Researcher: The target is the bacterial mitomycin resistance protein: MNPDKVDRSRVSTHTDLPNIGKAGAKDLELLGIHTPEQLKSQCPFEMYARLCQQTATRHDPCVIDVFISITRFINGEAPRPWWAYTAERKQVLQDKQ

The starting nanobody, numbered sequentially along its chain, is: EVQLLESGGGEVQPGGSLRLSCAASGFTFRTSFMSWYRQAPGKQREWVSTILPNGTTYYAESVKGRFTISRDNAKNTLYLQMSSLRAEDTAVYYCAKYEFYESSSGDSYWVKIYWGQGTLVTVKP

Backbone model:
Amino acid sequence: MNPDKVDRSRVSTHTDLPNIGKAGAKDLELLGIHTPEQLKSQCPFEMYARLCQQTATRHDPCVIDVFISITRFINGEAPRPWWAYTAERKQVLQDKQ
Amino acid sequence: EVQLLESGGGEVQPGGSLRLSCAASGFTFRTSFMSWYRQAPGKQREWVSTILPNGTTYYAESVKGRFTISRDNAKNTLYLQMSSLRAEDTAVYYCAKYEFYESSSGDSYWVKIYWGQGTLVTVKP
């Protein structure tokens, strides 16, 4: 859903989450995440790594930014577009050998 | 080469505590993502906890409030402090290191996970 349209009180399915469409909802189901509430304890970087392993494919780096956005949102942050998290993702992942 | 060696497993009573250690070498430990995983008999390996280079921690719901991940960058060692242990915590525990390699075009990551040999934790009645 477009983050500007997200209403926290109406979130019940994956597509009610910011930045999540049909493809994102399928990815969450592949990860064994069946409700938005289950995101409260998830690590977005582990989610991406697990998604890559389970699908045997590489995914666009913005998928990490999406996972940051939904885990932050479910833990109380305002809904924001995924690109608001790109700088943080790059900082956390920089200096990898 | 990346090397991860777990220790500190053993047999413990329900409600007891154990501290697992993972000695790491062959990479820059202080800037690495480090995780614990576990595998119970007949089950798939499951994620337990992650610590980021900046010190941010994450926990699986099943262990939250009972387990604490930490790191000592001076000793290149990852820890898992386990308390209030239950029978369902019986598993082989694995240390894991993630590597994210950005592609030259910047349009994907190569993700590799290195695993230790594991240390057995048995919670007995």

Modeller: All structures and changes in binding here are predictions, not measurements.

Researcher: The binder's Ser108, in CDR3, lies against the target's Arg58 and hydrogen-bonds to it. What does S108Q do?

Modeller: Predicted binding is essentially unchanged, so the starting sequence remains the working design. Gln108 loses the hydrogen bond and only grazes the target's Arg58, His59 and Pro61, which suggests that the bond contributes little.

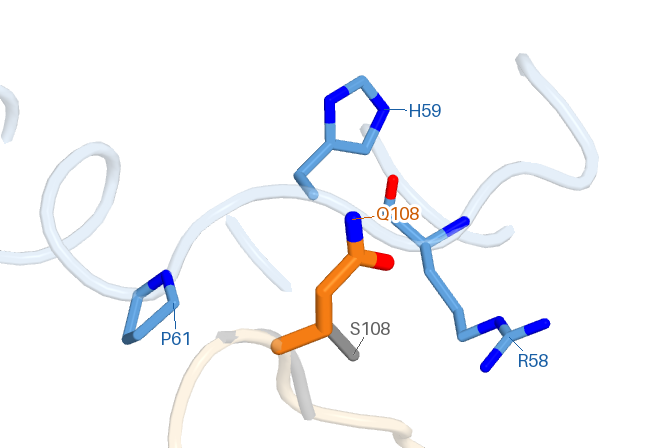
S108Q beside the target's Arg58, His59 and Pro61, with the old side chain gray, the new one orange and target residues blue. Only one of the repeated predictions is pictured each time, with dashes for its possible hydrogen bonds; the discussion ignores those that don't recur across predictions.

Researcher: In CDR2, Leu52 rests on the target's Phe45. How does L52W fare?

Modeller: It comes out far behind in the prediction, and leucine stays. The variant cannot be placed reliably on the target, so its contacts are unknown. Tryptophan may simply be too bulky for the space beside Phe45.

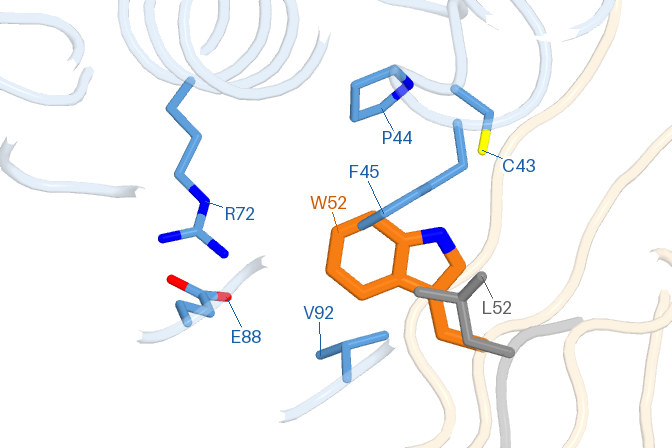
L52W, with target residues including Cys43, Phe45 and Val92.

Researcher: Trp110 in CDR3 lies against the target's Arg58. What happens with W110E?

Modeller: That brings a large predicted gain, and the variant becomes the working design. Glu110 makes only glancing contact with Arg58 in this model, and the binder's Tyr37 loses its hydrogen bond to the target's Glu46, so the contacts alone do not explain the result. Plausibly, a negative side chain suits the surroundings of a positive arginine better than a large aromatic ring does.

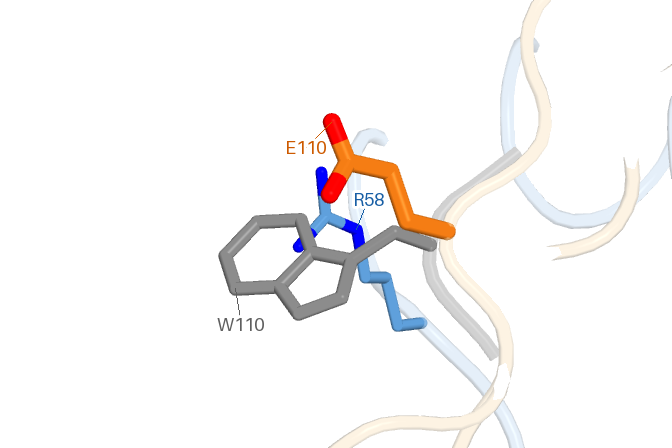
W110E beside the target's Arg58.

Researcher: Phe33 in CDR1 touches the target's Phe45 and Val92, both in helices. What about F33L?

Modeller: The variant comes out far ahead in the prediction, so Leu33 joins Glu110 in the working design. Leucine keeps the contact with Phe45 but not Val92, while the binder's Tyr98 gains one with the target's Glu46. A smaller, still hydrophobic side chain probably lets the two surfaces settle together more comfortably.

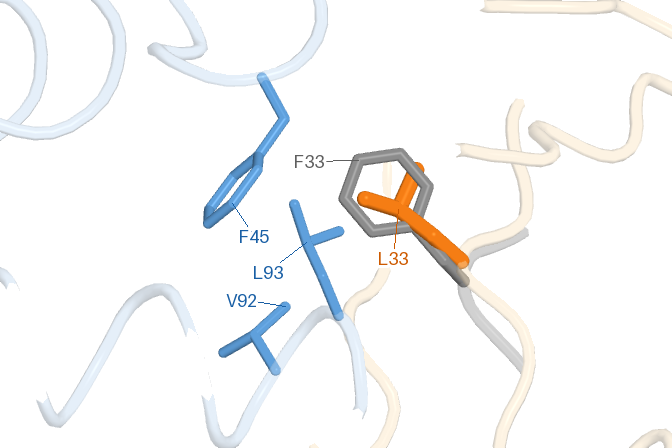
F33L among the target's Phe45, Val92 and Leu93.

Researcher: Thr50 in CDR2 sits against the target's Cys43. What does the prediction say for T50Y?

Modeller: It shows a large loss, and threonine is kept. Tyr50 reaches the target's Cys43, Pro44 and Phe45 and hydrogen-bonds to its Arg72, and the binder's Tyr101 picks up the target's Gln97. However, the binder's Leu52 and Phe100 lose touch with the target's Val92 and Ile64 respectively, and its Lys64 no longer bonds to the target backbone at Lys40. The big ring seems to win its own contacts by shifting the rest of the binder out of place.

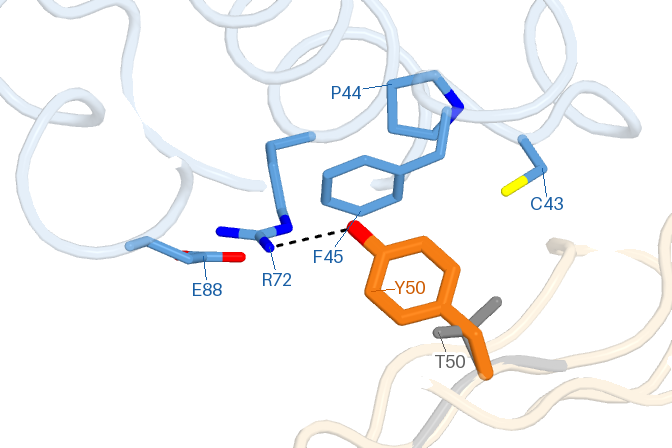
T50Y, with the old binder laid onto the new pose, near the target's Cys43, Pro44, Phe45 and Arg72.

Researcher: Back in CDR1, Leu33 leans on the target's Phe45. How does L33I compare?

Modeller: The two are about level in the prediction, so the working design keeps leucine. Ile33 touches the target's Val92 as well as Phe45, to no evident advantage. Either branching pattern appears acceptable in a hydrophobic side chain of this size.

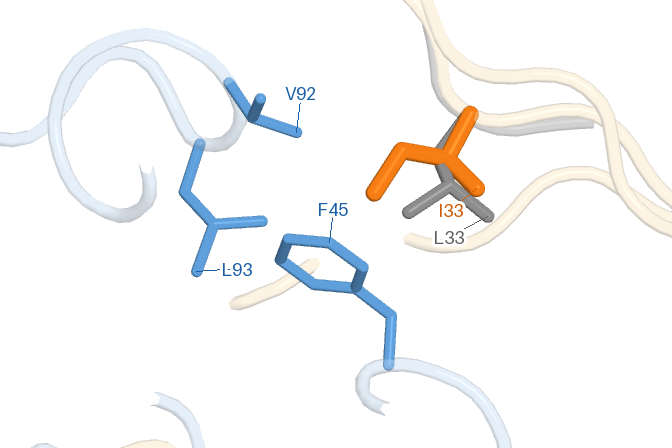
L33I with the target's Phe45, Val92 and Leu93.

Researcher: And L33D, replacing that same leucine against the target's Phe45?

Modeller: A large predicted loss follows, and Leu33 stays. No dependable arrangement of the complex emerges, so there are no new contacts to interpret. Aspartate is not far from leucine in shape, which points to its charge: burying a carboxylate against a phenyl ring strips away water and offers little in return.

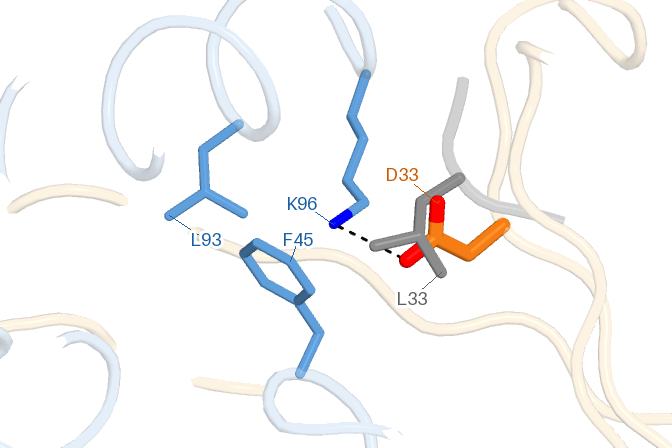
L33D with the target's Phe45, Leu93 and Lys96.

Researcher: Glu102 in CDR3 touches the target's Asp95, placing two negative charges close together. What comes of E102G?

Modeller: It falls behind in the prediction and is not carried forward. Gly102 merely brushes the target's Gln97, and hydrogen bonds disappear from the binder's Thr31 to the target's Gln94 and from its Lys64 to the target's Lys40 backbone. Losing the side chain's packing, or making the loop more flexible, may cost more than relieving the repulsion saves.

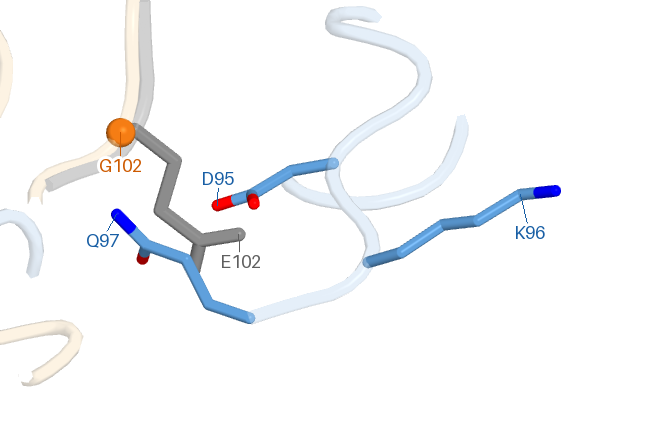
E102G near the target's Asp95, Lys96 and Gln97.

Researcher: What if that glutamate beside the target's Asp95 takes the opposite charge, as in E102R?

Modeller: Predicted binding hardly moves, and Glu102 remains. Arg102 forms a salt bridge with Asp95, touches the target's Pro61 and makes a backbone-to-backbone hydrogen bond with its Lys96. It also approaches the target's Arg89, so it may trade one repulsion for another. Taken with the glycine variant, this suggests that having a substantial side chain here matters more than the sign of its charge.

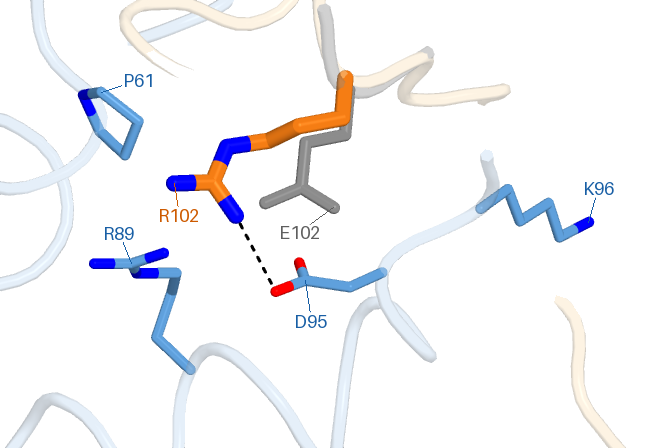
E102R among the target's Pro61, Arg89, Asp95 and Lys96.

Researcher: Asn54 in CDR2 only skims the target's Val92. How does N54F turn out?

Modeller: There is no clear predicted gain or loss, so asparagine stays. Phe54 lies against the target's Gln91, while the binder's Thr31 loses its hold on the target's Gln94 and its Glu102 is no longer close to the charge of the target's Asp95. These changes may offset one another, or each may count for little.

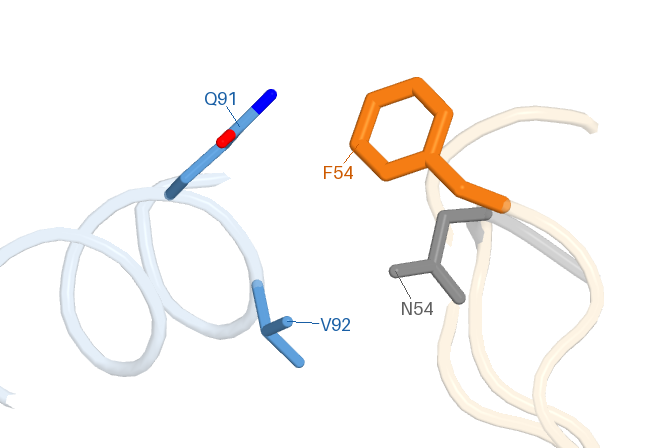
N54F beside the target's Gln91 and Val92.

Researcher: The binder's Tyr58, also in CDR2, covers the target's Cys43 and Pro44. What is the effect of Y58R?

Modeller: This substitution lands far behind in the prediction, and tyrosine is retained. The new arginine still touches Cys43 and hydrogen-bonds to the target backbone at Gln42, but leaves Pro44. The binder's Leu52 also parts from the target's Val92, and its Lys64 loses the bond to the target's Lys40. Aromatic rings stack well on proline, and a flexible, charged side chain is probably a poor replacement.

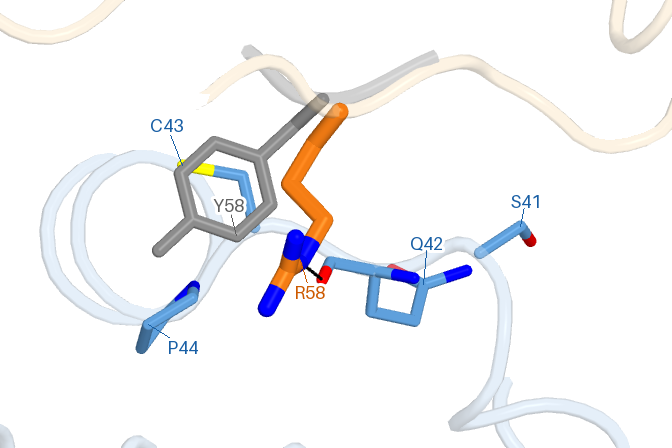
Y58R alongside the target's Ser41, Gln42, Cys43 and Pro44.

Researcher: Thr31 in CDR1 touches the target's Gln94 and hydrogen-bonds to it. Where does T31H stand?

Modeller: It roughly ties with the working design in the prediction and is not adopted. His31 has only a faint contact with the target's Val92. The bond to Gln94 is gone, and the target's Asp95 loses both its contact with the binder's Glu102 and its hydrogen bond to the binder's Tyr109. These polar contacts near the end of the target chain therefore look dispensable.

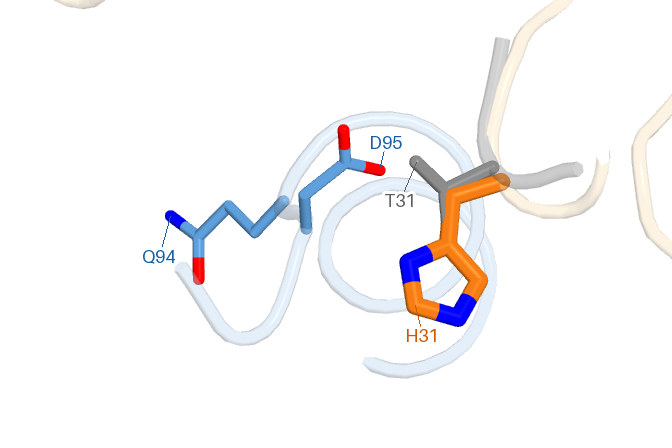
T31H near the target's Gln94 and Asp95.

Researcher: Returning to the binder's Tyr58, over the target's Cys43 and Pro44, what does Y58M give?

Modeller: It gives a predicted loss, so Tyr58 stays. Methionine holds Cys43 but not Pro44. The binder's Trp47 gains contact with the target's Ser41, while its Glu102 and Tyr109 stop resting on the target's Asp95. Both substitutions at this position give up the proline, which supports a role for the ring. Methionine may cost less than arginine because it is at least nonpolar.

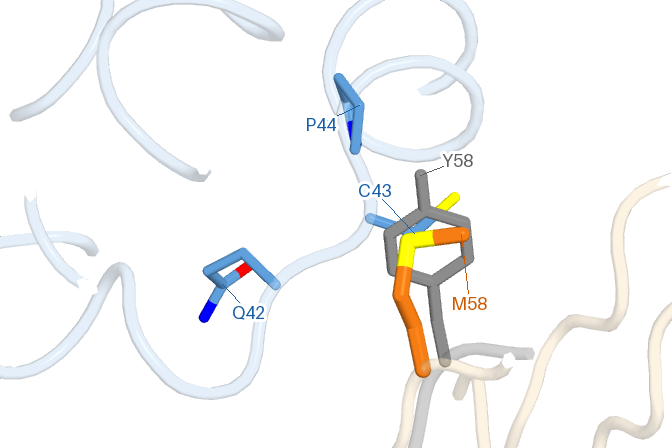
Y58M beside the target's Gln42, Cys43 and Pro44.

Researcher: Phe100 in CDR3 sits among the target's Phe45, Tyr48, Ile64 and Leu93. How about F100I?

Modeller: The variant comes out behind in the prediction, and phenylalanine is kept. Ile100 retains Tyr48 and Leu93 but misses Phe45 and Ile64, and the binder's Tyr109 loses its backbone hydrogen bond to Tyr48. New contacts from the binder's Leu33 to the target's Leu93, and from its Val111 to the target's Cys52, apparently do not compensate. Isoleucine is likely too short to span this hydrophobic patch.

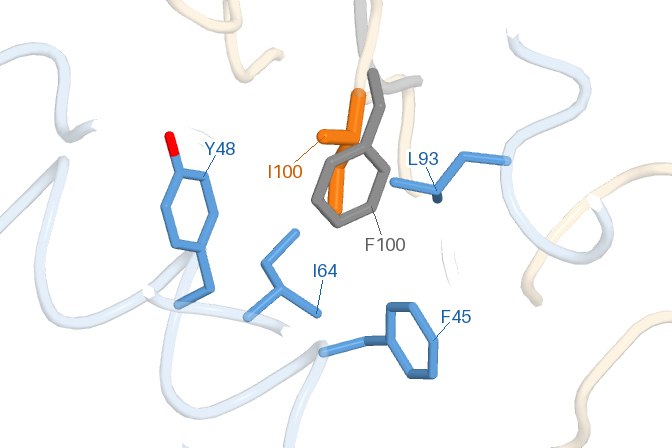
F100I among the target's Phe45, Tyr48, Ile64 and Leu93.

Researcher: Tyr59 in CDR2 just brushes the target's Ser41. What follows from Y59T?

Modeller: The prediction is much the same, and the working design is unchanged. Thr59 is equally marginal against Ser41, so this side chain probably contributes little. The binder's Glu102 loses contact with the target's Asp95, and its Lys64 loses the bond to the target's Lys40. Since that bond can go without a predicted penalty, it is unlikely to explain the earlier losses by itself.

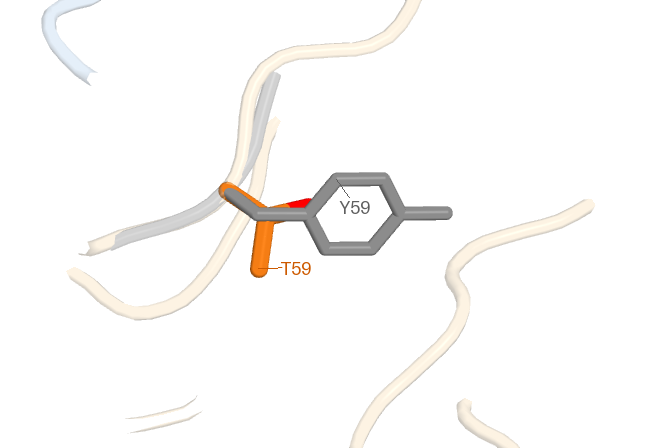
Y59T, with no target residue close enough to be drawn.

Researcher: Tyr109 in CDR3 touches the target's Tyr48, Pro61, Ile64, Arg89, Leu93 and Asp95. It hydrogen-bonds to Arg89 and Asp95 and, through its backbone, to Tyr48. What does Y109R do?

Modeller: The result is a predicted loss, and tyrosine stays. Arg109 exchanges that whole network for a backbone-to-backbone hydrogen bond with the target's Arg58. Elsewhere on the binder, Leu33 and Val111 gain contacts, Thr31 and Lys64 lose hydrogen bonds, and Phe100 leaves the target's Ile64. A largely hydrophobic site bordered by the positive Arg89 is probably unwelcoming to another arginine.

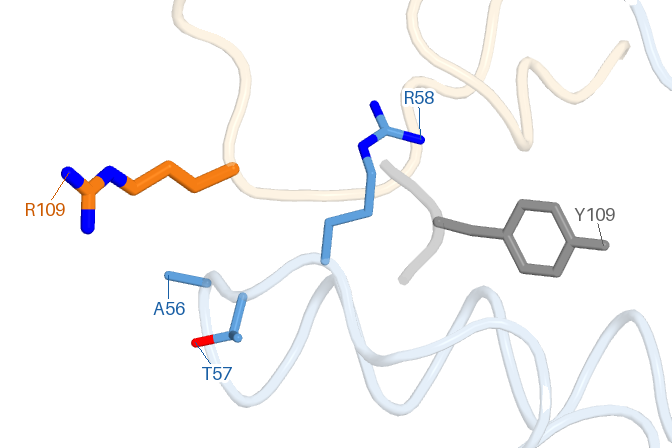
Y109R, with the old binder laid onto the new pose, near the target's Ala56, Thr57 and Arg58.

Researcher: Which variant ranks highest overall?

Modeller: The working design carrying W110E and F33L, which comes out far ahead of the start in the prediction and has a confidently modelled interface. Its sequence is: EVQLLESGGGEVQPGGSLRLSCAASGFTFRTSLMSWYRQAPGKQREWVSTILPNGTTYYAESVKGRFTISRDNAKNTLYLQMSSLRAEDTAVYYCAKYEFYESSSGDSYEVKIYWGQGTLVTVKP

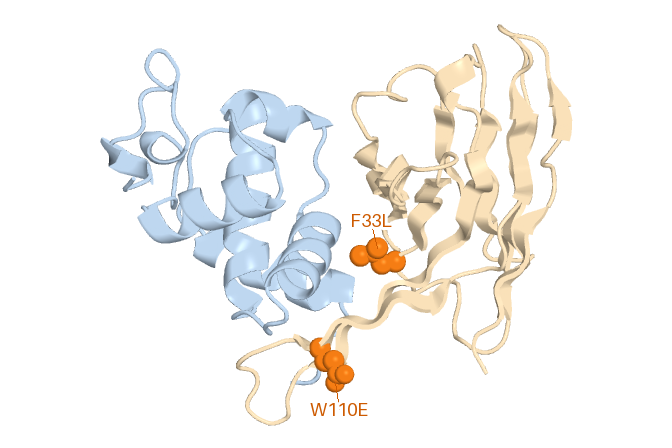
The whole final complex, with the target pale blue, the binder pale orange and the substituted side chains, Leu33 and Glu110, as orange spheres.

Researcher: What does this target want from a binder?

Modeller: The predictions favor hydrophobic coverage of the target's helical surface around Phe45, Tyr48, Ile64 and Leu93. The binder's aromatic Phe100 and Tyr109 provide much of it, with medium-sized aliphatic side chains against Phe45: leucine or isoleucine at position 33 and leucine at 52. Over the target's Cys43 and Pro44, they favor the binder's Tyr58 ring beside a compact Thr50. The binder's Trp47, Tyr98 and Val111 also line the interface, though no substitution tests them.

Among charged residues, the predictions favor glutamate at binder position 110, which forms a salt bridge with the target's Arg58 in the final model, and accept glutamate or arginine at 102. Binder positions 31, 54, 59 and 108 each tolerate the one substitution tried. The choices to avoid, as modelled, are bulky rings at 33, 50 and 52, aspartate at 33, glycine at 102, and giving up the aromatic side chains at 58, 100 and 109.